# Designing a minibinder against a cysteine-rich VLP domain protein

The target is a cysteine-rich VLP domain-containing protein from Oscillospiraceae.

Target sequence: MINKETCGPVYRYEVRNPDYGVLEVNHLSIEGAIREAVRQWGADWRTTACDCTARKLGSARKPRCRRCMREFGRPGDYAAYCPDCERVNEQRRRERAARKEDRRAGMRK

Starting binder sequence: SSEEEEAELFDRVSRLFMDYVKEKGGMSDNEAYRLLLRIFFEVLDENPDASEEEVLNKMREKVKKEVA

Backbone model:
């Protein structure tokens, strides 16, 4: 988790551990990247971190919307849907709920 | 958890020393990370009830000795 509002550049890191393999993670720093990798492996940080190595691969990439497939947001963001598609998803949920309510109300007679 | 808190503490304190250790000690990111991690656990083991400020002060002294 990136705690500071004034984040610097987010990078892609390759984190290696002889027991857990290789992961690619996004983070501000090598220490953050190793912490995130250890978290994703479900490993014990105190006993695992010392055996990790990390290599900076470059700048983090923007997320890609699962609906429209366009890149959006800031590099390293963890969003699954762009704001436009999220609004569409939310609108559809509201419309389904409204139709359910209309069917229920119409069926009372 | 206490382990997640310990890892987050390390992130906060190590950030203050990474550039210094790399430059003064002439070491890579991974070498600096390993050095700072070793010093961090050393400080915690020697001072199990230390506050964040105490950890920082103890680490500062050890870091200076290591890269002097």
């Amino acid at each position: 988790m990136i705690n500071k509002e004034t984040c610097g550049p987010v990078y892609r890191y390759e984190v290696r551990n002889p027991d857990y393999g290789v992961l690619e993670v996004n983070h501000l720093s090598i220490e953050g990247a190793i912490r995130e990798a250890v978290r994703q492996w479900g490993a014990d940080w105190r006993t695992t971190a010392c055996d990790c190595t990390a290599r900076k691969l470059g700048s983090a990439r923007k997320p890609r919307c699962r609906r429209c497939m366009r890149e959006f947001g800031r590099p390293g963001d963890y969003a699954a849907y762009c704001p436009d598609c999220e609004r569409v998803n939310e609108q559809r949920r509201r419309e389904r709920a409204a139709r359910k309510e209309d069917r229920r109300a119409g069926m009372r007679k | 958890s206490s382990e997640e808190e310990e890892a987050e503490l390390f992130d906060r304190v190590s950030r203050l020393f990474m550039d210094y250790v790399k430059e003064k000690g002439g070491m890579s990111d991974n070498e600096a990370y390993r050095l700072l991690l070793r010093i961090f656990f050393e400080v915690l083991d020697e001072n199990p009830d230390a506050s964040e400020e105490e950890v920082l002060n103890k680490m500062r002294e050890k870091v200076k000795k290591e890269v002097a």

All structures and binding effects here are computed estimates, which only experiments could confirm.

## 1. E6→D, F10→M and L37→I

If the binder undergoes E6→D, F10→M and L37→I, its complex with the target is predicted to form far less readily. In the first helix, the shorter D6 loses the salt bridge to target R46, while M10 still lies against target W45 but offers it no ring. In the second, I37 keeps target W45 and C50 but loses A49. Even conservative changes alter reach and shape, and any of these could be responsible. The starting design remains the incumbent.

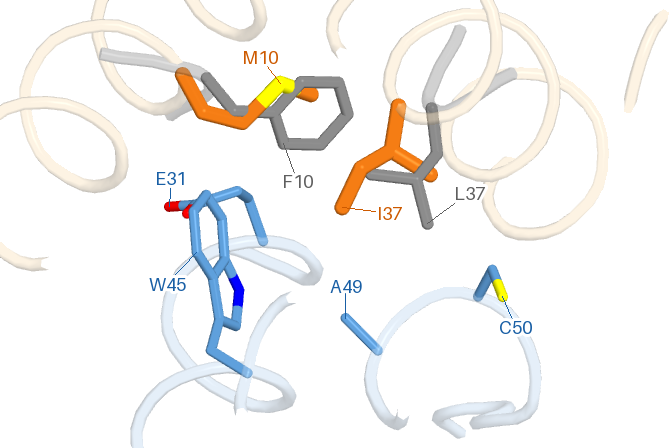
L37→I and F10→M are shown with old side chains gray, new ones orange, and target E31, W45, A49 and C50 blue. Throughout, dashed lines are the polar contacts of just the one model drawn; the text goes by what most predictions agree on, which may be fewer bonds.

## 2. F10→L, R34→H and F41→H

Following F10→L, R34→H and F41→H, the binder is expected to bind far more weakly. In the incumbent, F10 and F41 both rest against target W45, F41 also meets target R46, and R34 hydrogen-bonds to the backbone of target C50. The variant cannot be placed reliably, so poorer packing around the tryptophan and a broken hydrogen bond are only possible explanations.

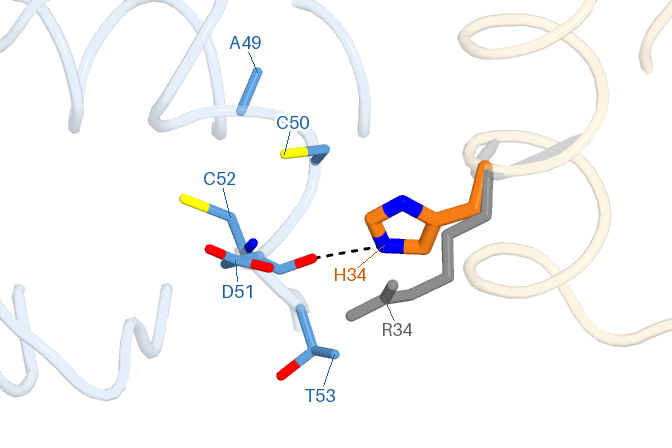
R34→H is shown beside target A49 through T53.

## 3. L37→V and F41→Y

The changes L37→V and F41→Y are evaluated for their effect on binding, and the computed call is strongly unfavorable. Binder L37 spans a nonpolar patch formed by target W45, A49 and C50. Valine may be too short to cover it, while tyrosine adds a hydroxyl that must fit near target W45 and R46. No dependable model of the complex is available to distinguish these effects.

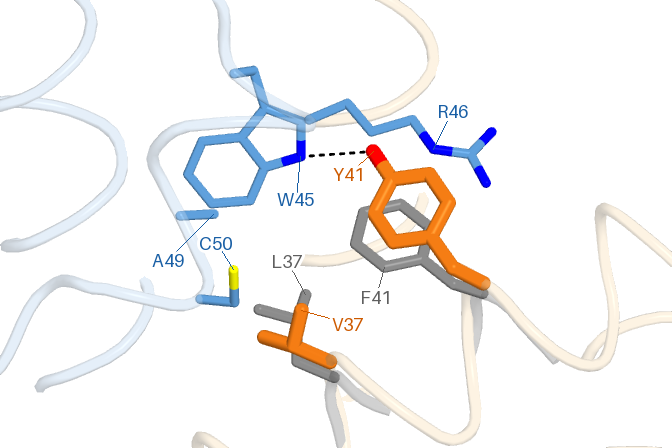
L37→V and F41→Y appear with target W45, R46, A49 and C50.

## 4. N30→R and Y33→L

When the variant with N30→R and Y33→L is assessed, it is predicted to bind far less strongly than the incumbent. Binder N30 lies against target T53 and hydrogen-bonds to the backbone of target A54, while binder Y33 covers target E31 and I34. The new geometry is uncertain, but arginine may be too long for that backbone bond, and leucine may cover less surface than the ring.

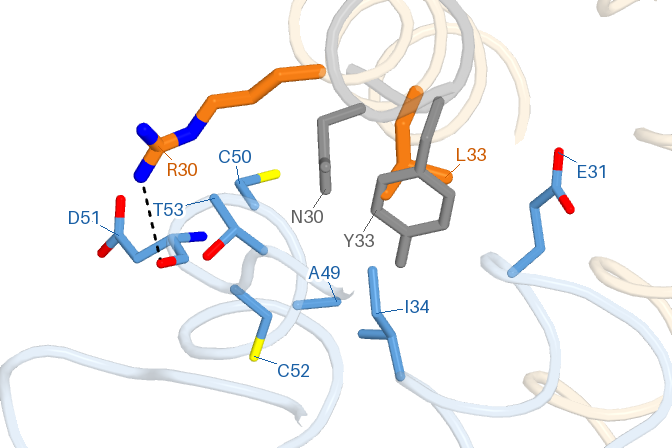
N30→R and Y33→L are drawn near target E31, I34 and A49 through T53.

## 5. A7→P and L44→V

Relative to the incumbent, A7→P with L44→V is predicted to favor complex formation. Like alanine, P7 contacts target R35 and W45, and its ring may fill that space more fully. Binder position 44 only grazes target R46 with either side chain.

Nearby, binder E8 gains contact with target R35. Binder E3 gives up a hydrogen bond to the backbone of target W45 but escapes the like charge of target D44, although binder D11 now approaches another acid, target E31. The benefit may come from this resettling of the first helix, and neither change can be credited alone. Both carry forward in the new incumbent.

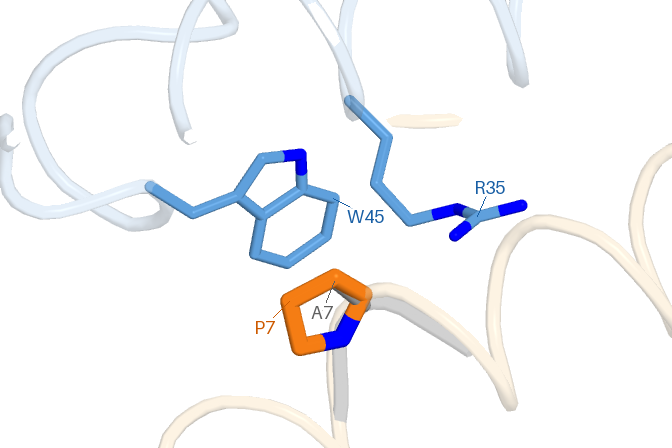
A7→P is shown with target R35 and W45.

## 6. E6→Y, E8→G and L37→A

If the binder takes on E6→Y, E8→G and L37→A, the complex is expected to form less readily. Y6 cannot keep the salt bridge to target R46, G8 scarcely reaches target R35, and A37 retains only a glancing contact with target C50. Binder Y33 picks up target A49, and binder R34 bonds to the backbone of target C52, but such gains apparently fail to make up the loss.

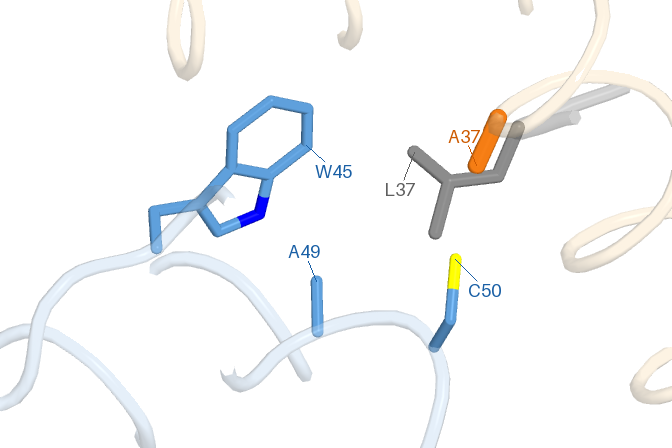
L37→A appears beside target W45, A49 and C50.

## 7. D11→E, Y33→F and F41→P

After D11→E, Y33→F and F41→P, predicted binding is far weaker. No trustworthy arrangement of the complex emerges. Proline at 41 removes a ring from target W45 and R46 and, lacking a backbone NH, may distort the second helix. Lengthening binder D11 could also upset its salt bridge to target R35. The effect of removing the hydroxyl at 33 cannot be separated from these.

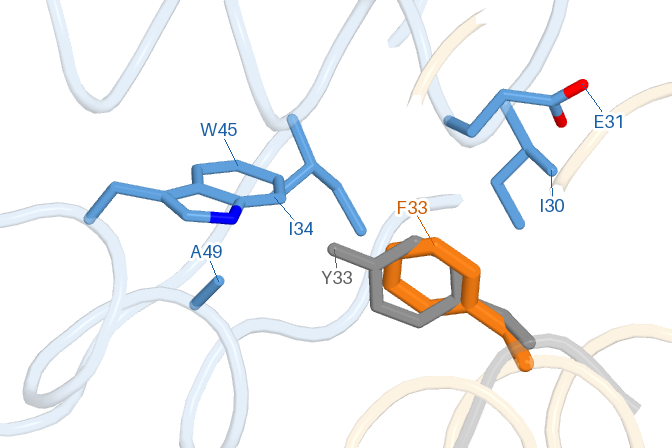
Y33→F is drawn among target I30, E31, I34, W45 and A49.

## 8. N30→L and Y33→L

Evaluated for binding, N30→L with Y33→L receives a strongly unfavorable prediction. Leucine is close to asparagine in size, but its side chain cannot hydrogen-bond to the backbone of target A54. The binder's placement is unresolved, and because variant 4 also contains Y33→L, losing the ring beside target E31 and I34 could equally explain both results.

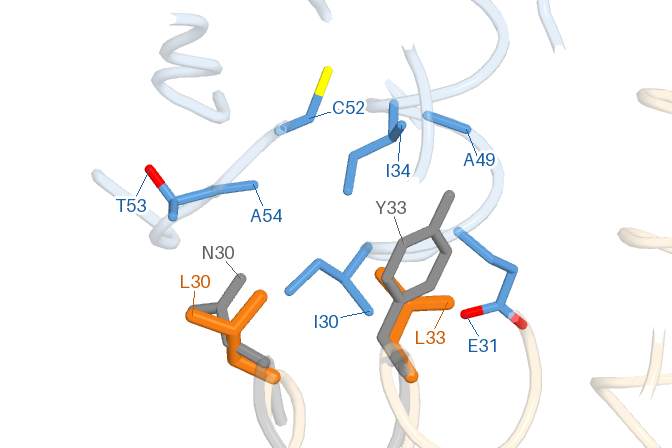
N30→L and Y33→L are shown near target E31, I34, T53 and A54.

## 9. F10→I and R15→K

The variant carrying F10→I and R15→K is modelled as binding far less strongly than the incumbent. There, binder F10 contacts target E31 and W45, whereas binder R15 only brushes target E31. Since lysine preserves the charge at a marginal position, replacing the flat ring with a β-branched side chain is the likelier cause, though there is no reliable structure to check.

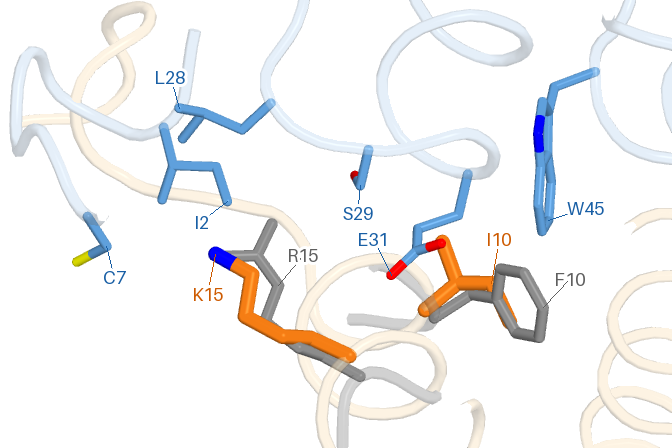
F10→I and R15→K are overlaid on the incumbent's pose, near target S29, E31 and W45.

## 10. L37→G and D45→Y

Compared with the incumbent, L37→G with D45→Y is computed to strongly disfavor complex formation. Glycine removes the side chain covering target W45, A49 and C50, and it tends to destabilize helices. Tyrosine removes the charge that pairs binder D45 with target R46. Either loss could explain why the variant finds no well-defined position on the target.

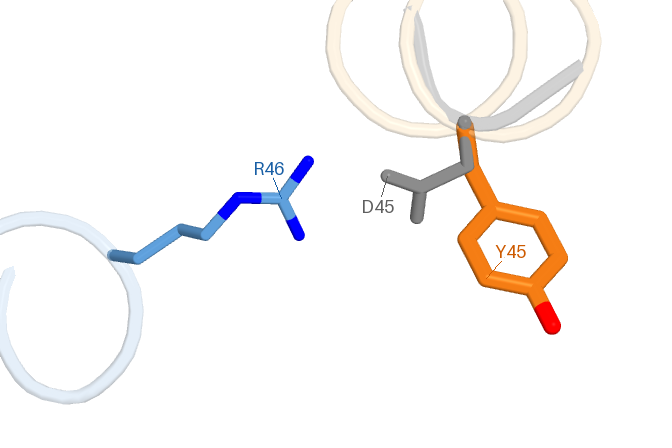
D45→Y is overlaid on the incumbent's pose beside target R46.

## 11. R15→P, Y33→F and F41→L

If the binder undergoes R15→P, Y33→F and F41→L, the complex is predicted to form more readily. F33 keeps target E31 and I34 and adds I30 and A49, suggesting that a ring without a hydroxyl suits this largely nonpolar surface. P15 settles against target E31, and L41 keeps target R46 while releasing W45.

Binder S14 also gains contact with target E31, and binder D11 adds a hydrogen bond to the backbone of target G32, although binder E8 draws away from target R35. Y33→F also occurs in variant 7, so the accompanying changes evidently matter. All three carry forward in the new incumbent.

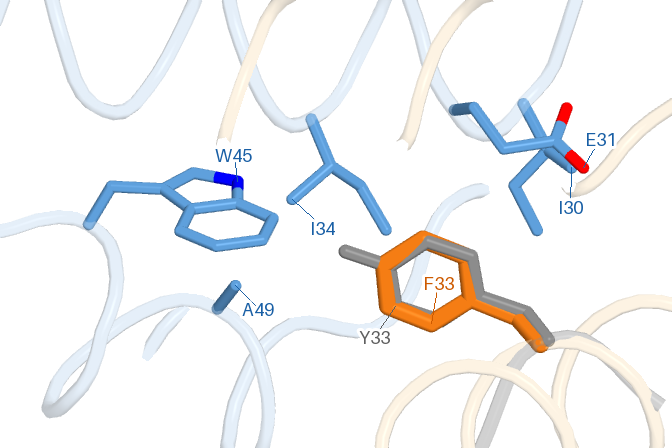
Y33→F appears with target I30, E31, I34, W45 and A49.

## 12. D29→P, N30→F and L41→W

Following D29→P, N30→F and L41→W, the binder is expected to bind far more weakly. Phenylalanine cannot reproduce the side-chain hydrogen bond from N30 to target A54, and tryptophan may crowd target R46. Binder D29 hardly meets target I30, but proline could alter the local backbone. These remain conjectures, as the modelled complex is unreliable.

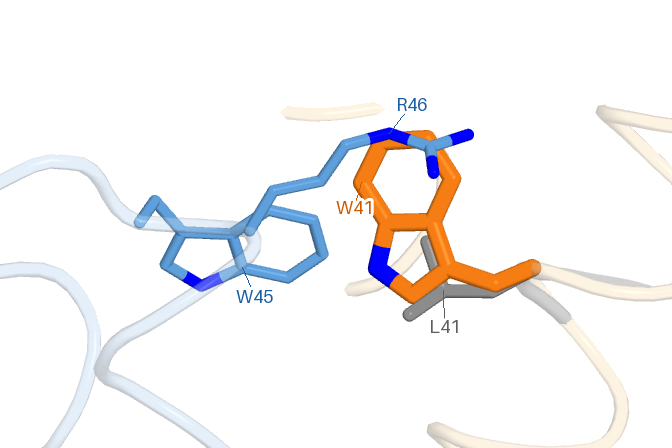
L41→W is superimposed on the incumbent's pose, with target W45 and R46.

## 13. E6→K and L37→Q

For E6→K with L37→Q, the computed verdict on binding is strongly unfavorable. Lysine replaces the acid that pairs with target R46 by a charge likely to repel it. Glutamine brings a polar amide to the position facing target W45, A49 and C50, where burial would probably be costly. The variant has no convincing binding mode in which to confirm either effect.

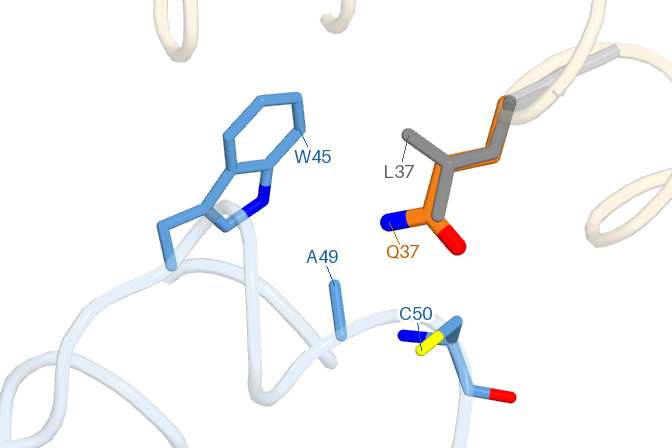
L37→Q is superimposed on the incumbent's pose, with target W45, A49 and C50.

## 14. E8→R and N30→S

Assessed for binding, the variant with E8→R and N30→S is predicted to hold the target far less strongly than the incumbent does. R8 places a positive charge near target R35. The shorter S30 loses the hydrogen bond to target A54 and only skims target T53, while binder D11 loses its bond to target G32. Repulsion and lost backbone bonds plausibly both contribute.

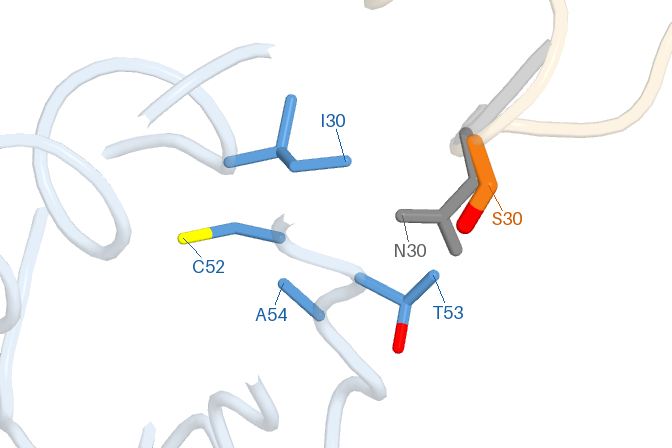
N30→S is shown with target I30, C52, T53 and A54.

## 15. N30→K and F33→G

Relative to the incumbent, N30→K with F33→G is predicted to strongly disfavor complex formation. Glycine removes the ring that covers target I30, E31, I34 and A49, and the long, flexible lysine is unlikely to mimic asparagine at target A54. With the variant's position uncertain, this reasoning rests on the incumbent's contacts.

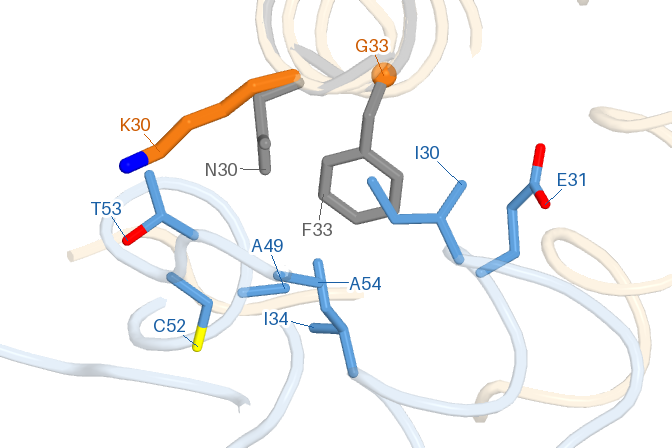
N30→K and F33→G are overlaid on the incumbent's pose, near target I30, I34, A49, T53 and A54.

## 16. D11→M and N30→Y

If the binder receives D11→M and N30→Y, the complex is expected to form far less readily. M11 touches target E31, G32 and R35 but loses both the salt bridge and the backbone hydrogen bond. Y30 bonds to the backbone of target C52 instead of A54. Binder M18 gains target E31, but binder P15 loses it, and binder F33 loses target A49. The new contacts appear to be a poor exchange for the original polar ones.

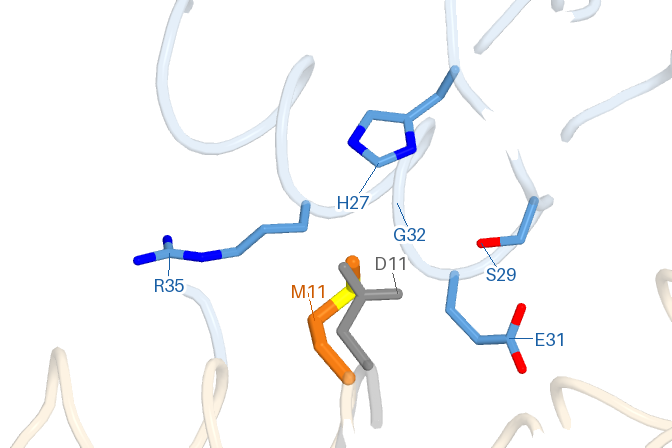
D11→M is drawn with target H27, S29, E31, G32 and R35.

## What the target wants from a binder

The best design is variant 11, which carries A7→P, R15→P, Y33→F, F41→L and L44→V and is predicted to bind far better than the start.

Final binder sequence: SSEEEEPELFDRVSPLFMDYVKEKGGMSDNEAFRLLLRIFLEVVDENPDASEEEVLNKMREKVKKEVA

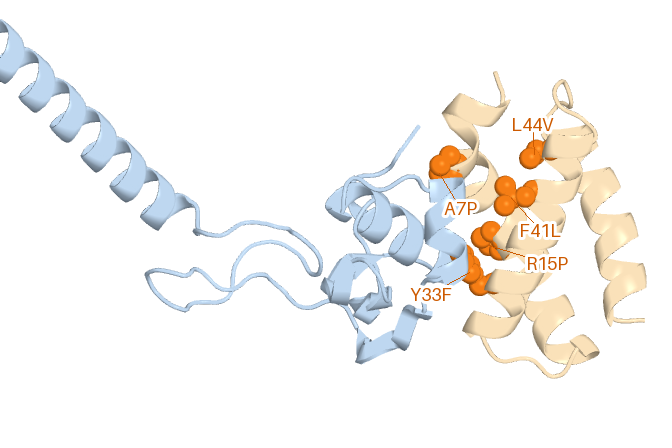
The final complex shows the target in pale blue, the binder in pale orange, and side chains that differ from the start as orange spheres.

The predictions favor a nonpolar center, with binder P7, F10, L37 and F40 around target W45, and binder F33 over target I30, I34 and A49. Rings seem preferred at 10 and 33, and leucine at 37, while 41 accepts leucine against target R46.

Around that center, they favor specific polar partners. The binder's acidic E6 and D45 pair with target R46, D11 engages target R35 and the G32 backbone, S14 hydrogen-bonds to target E31, and N30 bonds to the backbone of target A54.

They argue against shrinking or adding polarity to binder position 37, removing the rings at 10 and 33, replacing N30 or D11, and placing positive charges near target R35 or R46. Proline is accommodated at 7 and 15 but appears in unfavorable variants at 29 and 41. Because every variant combines changes, each of these preferences remains an inference.